Client: My target is a Rap1a/Tai family immunity protein from Gammaproteobacteria: MITCSASATFTSGNDLKSYMDENEKGGTFLGGVYSGYVIGVHDAFDSVLFCTPENVTAGQVTAVISKYMKANPELWNQPADAIIVEALKKAFPCKKF

The starting binder is an antibody Fv: VH: QVQLVQSGAEMKKPGASVKVSCKASGYTFTNYDMHWVRQAPGQGLEWMGWIRKFDGDTNYAQKFQDWVTMTRDTSINTAYMELRLRSDDTAVYYCARQGLSPLKTGFGDWGQGTLVTVSS VL: DIQMTQSPSFLSASVGDRVTITCRASQGKPNGLAWYQQKPGKAPKLLIYAASSLQRGVPSRFGGSGSGTEFTLTISSLQPEDFATYYCQQLYRMLFTFGPGTKVEIK

Predicted starting complex, target first:
């Protein structure tokens, strides 16, 4: 029986990096995969692991992830969803007092 | 094999502090969130807070804000929970590891627990 | 803060029975919902994460379901080793909240 590991995802940070490079070119298929993956992870965990304000756009979310990726190359060997969520926890924490 | 080994039982008086350790092995320590959960005798589980993966920032449950400090020493793979004790803080204190991927939101690995008894 | 309830608080059942435990959260999403088993003197053991995903090494007789504010843990055929206390846990807005627990006892 094959069992899932703690990081059973298809996309690594290195994969995400290559998609990000394609996204910066504009108009590429893999650039679209970058945006779609990032927003997919965002929508799955918004209000659970971070709290995106009402007026934040999909483009702004994507830009936050690109900035975090560029600033943290030591994390590129980690699962892409873990990297995205950590970036969003830092950018959009859920503190409301 | 993932192991979380906690320090031994403590007997304390109200107003003292306790520092419980949780030594981790079998994984890359900084890649996983570490949580602290307590259980008073005969009672349910109560989440106290966590140290997040990578940068080690902390979040505490509001009840424990101002009373608990969670730290880690990455050179010896050890997490710590320090609590300023009140008379109702008798409990077993657990450390617990959350998975690396956010898809795995539960705590899959637990320490053996540390009984902290507070008596006047 | 999330208010969590579990029903029933206590459940008496026989080996082979189908057992259902309900968890209600005032707020939450399925991807933040987990179930734990705890035996006396032992640390909790994760059974289900993300409402319905079975943790590695957990028998297939355990299943989880639900959405919105109501979630269930089902044991399809209760075994002698399943007599324990069961807790749900909701992660929402970076907070973790455990339910009060359901004790499953032998009839």
């Amino acid at each position: 029986m094959i069992t899932c590991s703690a990081s059973a995802t298809f996309t690594s940070g290195n994969d995400l990096k290559s998609y990000m490079d394609e996204n910066e070119k504009g108009g590429t298929f893999l650039g679209g995969v970058y945006s779609g993956y990032v927003i997919g992870v965002h929508d799955a965990f918004d209000s659970v692991l971070f709290c995106t304000p009402e007026n934040v756009t999909a483009g702004q979310v994507t830009a936050v992830i690109s900035k975090y990726m560029k600033a943290n190359p030591e994390l590129w060997n980690q699962p892409a969803d873990a990297i995205i969520v950590e970036a969003l926890k830092k950018a959009f924490p859920c503190k409301k007092f | 094999q993932v192991q979380l080994v906690q320090s031994g039982a403590e007997m304390k008086k109200p107003g003292a502090s306790v520092k419980v350790s949780c030594k981790a092995s079998g994984y890359t320590f900084t890649n996983y969130d570490m949580h602290w959960v307590r259980q008073a005798p005969g009672q349910g589980l109560e989440w106290m807070g966590w140290i997040r993966k990578f940068d080690g920032d902390t979040n505490y449950a509001q009840k424990f804000q101002d009373w608990v400090t969670m730290t880690r020493d990455t050179s010896i793979n050890t997490a710590y929970m320090e609590l300023r004790l009140r008379s109702d803080d008798t409990a077993v204190y657990y450390c617990a590891r959350q998975g690396l991927s956010p898809l795995k939101t539960g705590f899959g690995d637990w320490g053996q627990g540390t009984l902290v008894t507070v008596s006047s | 803060d999330i208010q969590m309830t579990q029903s029933p608080s206590f459940l008496s059942a026989s080996v082979g029975d189908r057992v259902t435990i309900t968890c209600r959260a005032s707020q939450g999403k399925p991807n933040g919902l987990a179930w734990y088993q705890q035996k006396p003197g032992k640390a909790p053991k994760l059974l289900i994460y993300a409402a319905s995903s079975l943790q590695r090494g957990v028998p297939s007789r355990f299943g989880g379901s639900g959405s919105g504010t109501e979630f269930t843990l089902t044991i399809s055929s209760l075994q002698p080793e399943d007599f324990a206390t069961y807790y749900c846990q909701q992660l929402y807005r970076m907070l973790f909240t455990f339910g009060p627990g359901t004790k499953v006892e032998i009839k």

Where does it sit?

Consultant: The heavy chain (HC) covers helical target residues, including F45, D81, E86, K89 and K90. The light chain (LC) follows the target loop from D46 to C51 and reaches C94. Numbering is sequential along each chain. All structures and outcomes here come from a computer model, with no laboratory measurement. Each variant is compared with the working design, the best so far.

Client: What does HC F54K do?

Consultant: It gives a predicted loss. HC F54 rests against target L75, Q78 and E86, whereas the lysine variant cannot be placed reliably. That patch may prefer a ring to a flexible, charged chain.

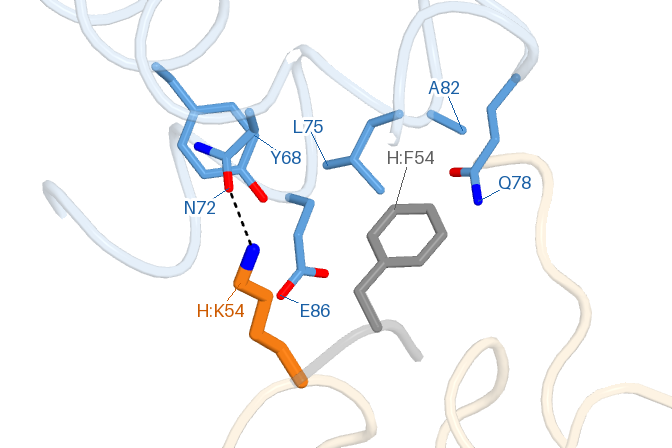
HC F54K near target L75, Q78 and E86, with the old side chain gray, the new orange and target residues blue. Throughout, dashed lines are the polar contacts of just the one model drawn; the text follows the consensus of the predictions, so the two can differ.

Client: And HC L100G + LC L91I?

Consultant: The prediction is essentially unchanged, so neither is kept. HC 100 loses target P79 and only grazes A82, while LC 91 holds target V48 but lets go of L49.

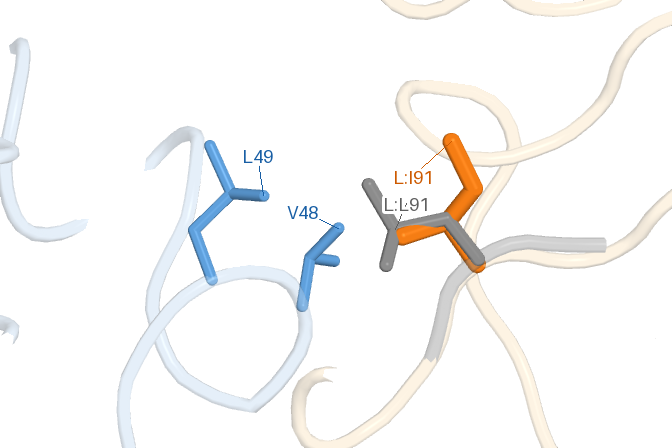
LC L91I beside target V48 and L49.

Client: How about HC N31Q + HC S101P?

Consultant: This variant is less likely to bind, by the model. HC N31 and S101 hydrogen-bond to target Q78 and D81, respectively. Proline cannot donate such a bond, but with two mutations and no dependable pose, the cause is uncertain.

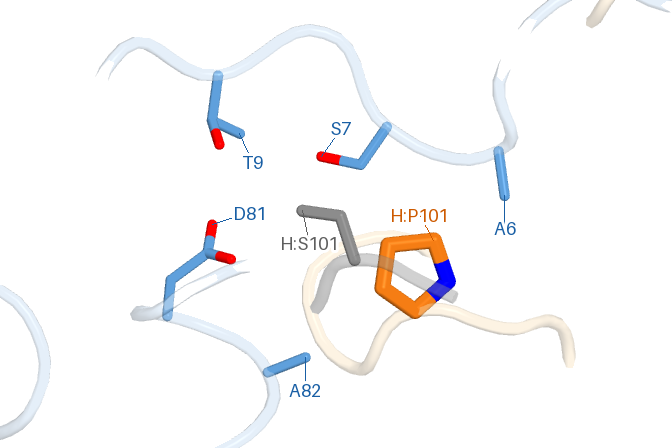
HC S101P near target D81 and A82.

Client: What happens with LC P30K?

Consultant: A predicted gain, and it enters the working design. The proline has no stable contact, while lysine hydrogen-bonds to the backbone of target D43 and D46 and lies against V48. Its amine probably suits exposed carbonyls near the helix end. It takes over target D46 and V48 from LC K29, and LC N31 loses its bond to target A44.

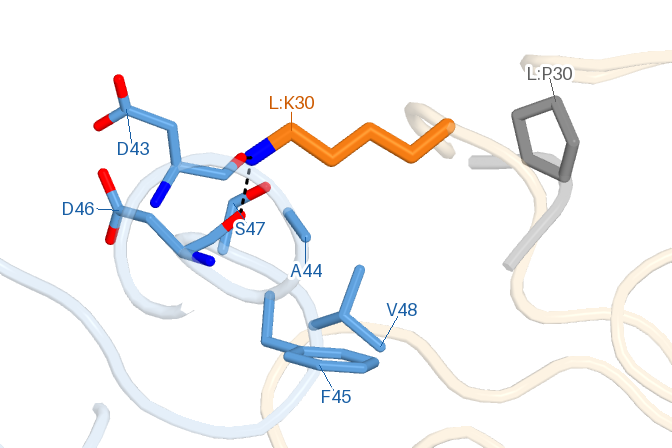
LC P30K near target D43, D46 and V48, with the old binder overlaid on the new pose.

Client: What of HC P102L + HC L103H?

Consultant: The predicted effect is negative. HC P102 nestles among target F45, D81, A82 and V85; leucine keeps only F45 and D81, though it adds a backbone hydrogen bond. Histidine at HC 103 loses target F45. Reduced nonpolar packing is a plausible cause.

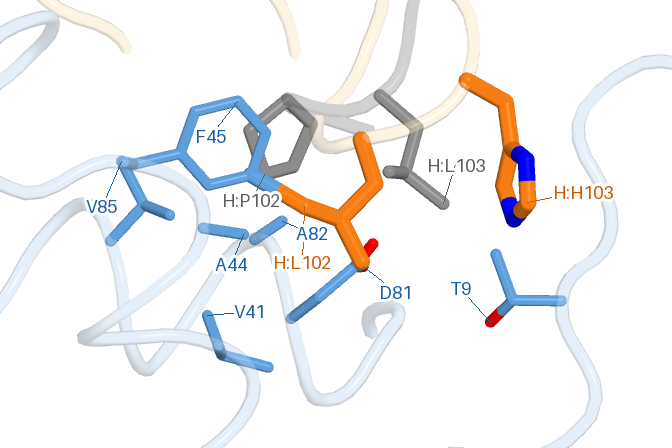
HC P102L + HC L103H near target F45, D81, A82 and V85.

Client: And HC S101G + LC L95F?

Consultant: That brings a large predicted loss. Glycine removes the hydroxyl at a position bonded to target D81, and phenylalanine enlarges a side chain touching target F97. The new pose is too uncertain to show which matters.

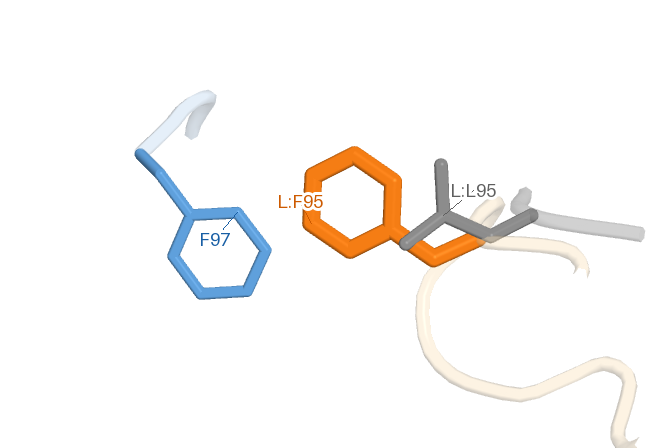
LC L95F beside target F97.

Client: How does HC F54Y + LC Y92W fare?

Consultant: By the model, it is less likely to bind. HC Y54 keeps the same partners, and LC W92 adds target V48 to S47. The cost may lie elsewhere: HC K53 loses a salt bridge to target E86, and LC I2 leaves target F97.

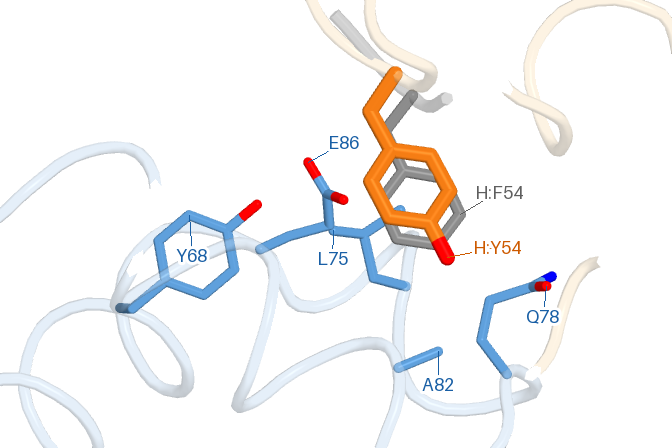
HC F54Y near target L75, Q78 and E86.

Client: What about HC R52D + HC K104Y?

Consultant: The predicted effect is positive, and both carry forward. HC R52 lies against target K89, whereas aspartate forms salt bridges with K89 and K90, despite the nearby acidic E86. Charge matching probably helps, although HC 104, which only brushes the target around A6 before and after, may contribute.

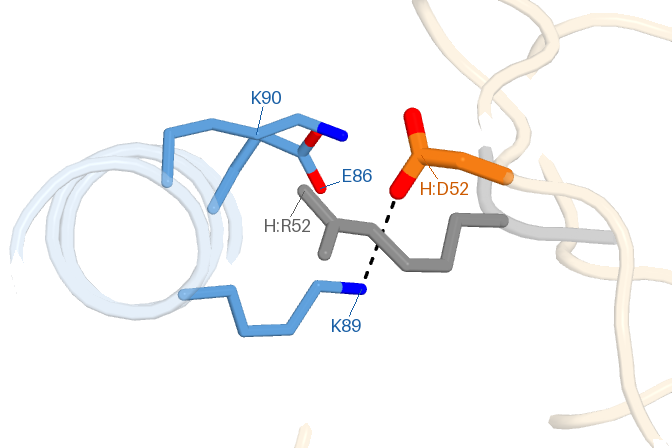
HC R52D near target E86, K89 and K90.

Client: And HC Q98G + HC L103A + HC T105L?

Consultant: This one is more likely to bind, by the model, and becomes the working design. HC L105 reaches target L49, where threonine has no lasting contact. HC A103 still meets target F45, and HC 98 stays unengaged. The leucine pairing is an appealing explanation, but it is not isolated.

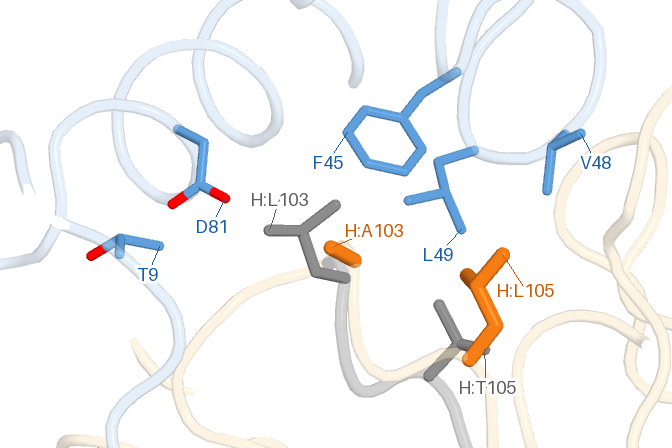
HC L103A + HC T105L near target F45, V48 and L49.

Client: What does LC R56E + LC L91I give?

Consultant: A predicted gain, so both stay. LC 91 goes from skimming target V48 to packing against it, and LC 56 gives up a faint contact with target C4 and S5. Since LC L91I also appears in a neutral pair, the benefit may depend on its surroundings or on the charge reversal.

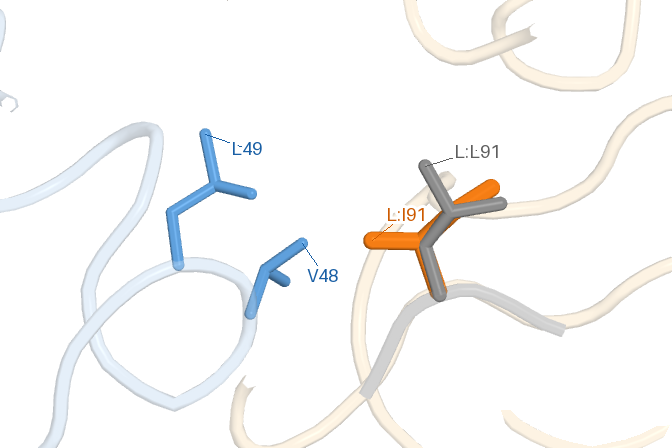
LC L91I beside target V48 and L49.

Client: How about HC L105V + LC K30V?

Consultant: The predicted effect is strongly negative. Neither valine holds the target, presumably for lack of reach and, at LC 30, of an amine. LC K29 picks up the backbone bonds to target D43 and D46, but HC 105 leaves target L49 and HC D33 loses its salt bridge to target K89.

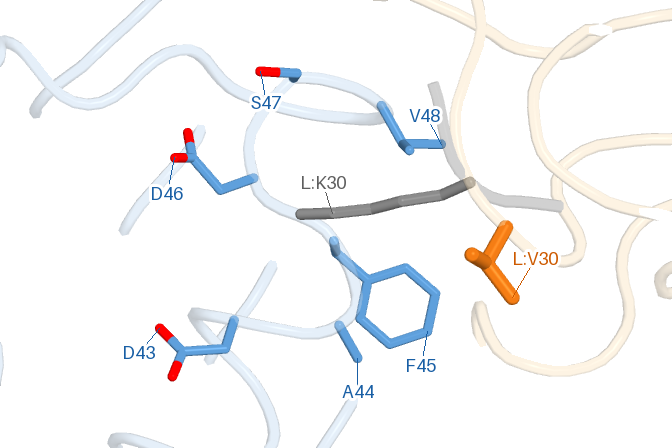
LC K30V near target D43, D46 and V48.

Client: And HC L105F + LC I91T + LC Y92L?

Consultant: It is far less likely to bind, by the model. HC 105 shifts from target L49 to F45 and V48, LC T91 keeps target V48, and LC 92 loosens from target S47. HC D33 again loses its salt bridge. The fit around this loop seems disturbed, though no single mutation can be blamed.

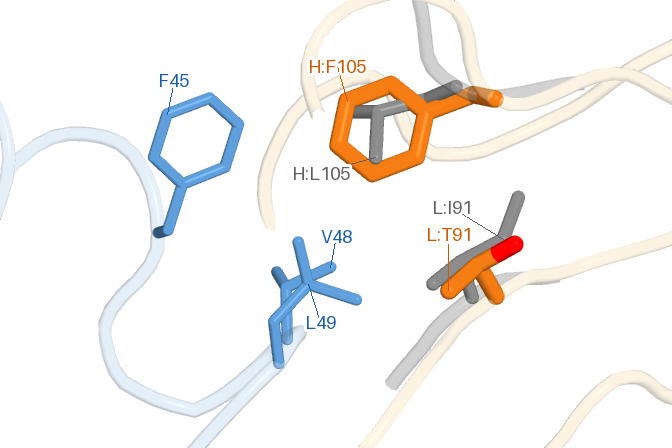
HC L105F + LC I91T near target F45, V48 and L49.

Client: What happens with HC N59W + HC P102G + LC I91K?

Consultant: A large predicted loss follows. Glycine gives up all of HC P102's packing, and LC K91 scarcely reaches target V48, an unpromising partner for a charge. HC W59 gains packing with target C94 and K96, and its neighbors add polar bonds to K96, apparently without compensating.

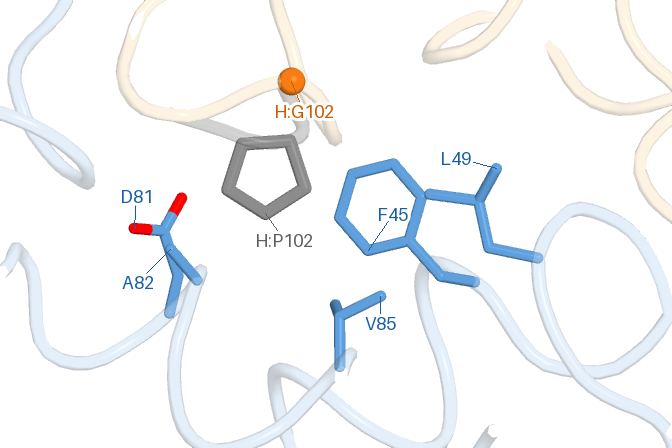
HC P102G near target F45, D81, A82 and V85.

Client: What of HC D33P + LC R93Y?

Consultant: Its predicted effect is negative. LC Y93 preserves the backbone bonds to target S47 and V48 and the packing with C51 and C94. Proline removes HC D33's salt bridge to target K89, the likelier cause, even though HC D52 picks up that lysine.

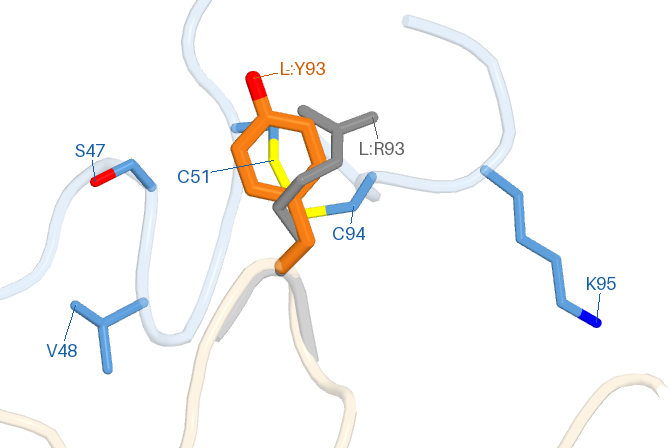
LC R93Y near target S47, V48, C51 and C94.

Client: And LC F96Y?

Consultant: The predicted effect is neutral, and it is not adopted. Either ring merely grazes target L49, so the hydroxyl appears to add little.

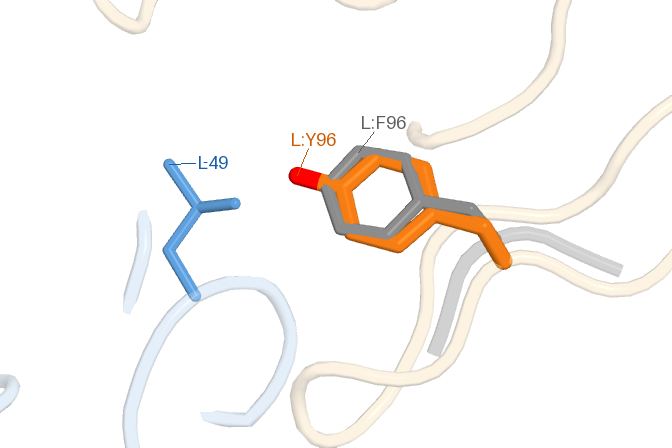
LC F96Y beside target L49.

Client: How does HC W50V fare?

Consultant: It is about as likely to bind, by the model, so the working design stands. Valine drops a marginal contact with target K89. HC D52 gains a salt bridge there while LC M94 loses some packing, changes that may offset each other.

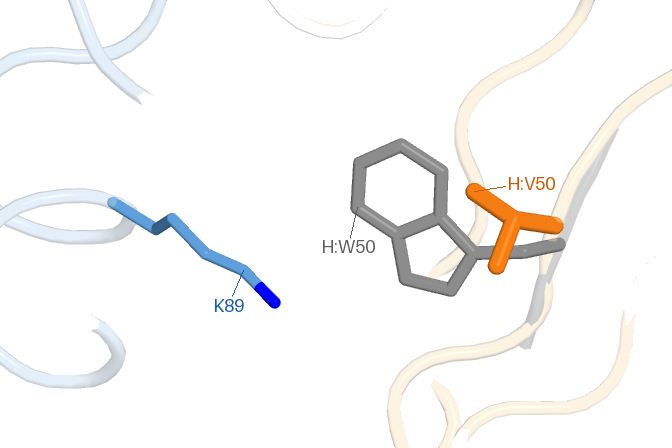
HC W50V beside target K89.

Client: Which design comes out best overall?

Consultant: The one carrying HC R52D + HC Q98G + HC L103A + HC K104Y + HC T105L + LC P30K + LC R56E + LC L91I. By the model, it is far more likely to bind than the start, and its interface is confidently predicted.

Its sequence is: VH: QVQLVQSGAEMKKPGASVKVSCKASGYTFTNYDMHWVRQAPGQGLEWMGWIDKFDGDTNYAQKFQDWVTMTRDTSINTAYMELRLRSDDTAVYYCARGGLSPAYLGFGDWGQGTLVTVSS VL: DIQMTQSPSFLSASVGDRVTITCRASQGKKNGLAWYQQKPGKAPKLLIYAASSLQEGVPSRFGGSGSGTEFTLTISSLQPEDFATYYCQQIYRMLFTFGPGTKVEIK

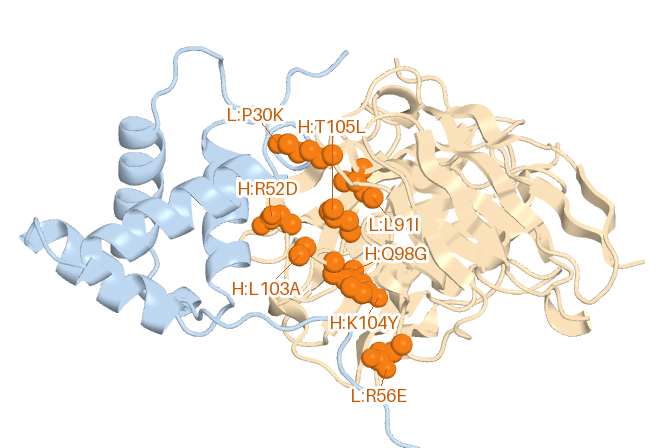
The final complex, with the target pale blue, the binder pale orange and side chains differing from the start as orange spheres.

Client: So what does this target want from a binder?

Consultant: The predictions favor closely fitted nonpolar side chains: HC P102 against target F45, A82 and V85, HC F54 against target L75, HC L105 on target L49, and LC I91 on target V48. Beside these, HC N31 and S101 offer small polar groups to target Q78 and D81.

They also favor acids facing target K89 and K90. HC D33, D55 and D57 supply the final salt bridges, while those from HC D52 come and go. The target backbone from D43 to V48 suits hydrogen-bonding partners: the main chain of LC R93 and M94, and the long amine of LC K30, the only predicted gain traced to a single mutation. LC M94 also packs broadly across the target's loops.

The predictions argue against lysine at HC 54. With less certainty, because the mutations come in groups, they also disfavor replacing HC D33, S101, P102 or L105, shortening LC K30, or making LC 91 polar or charged.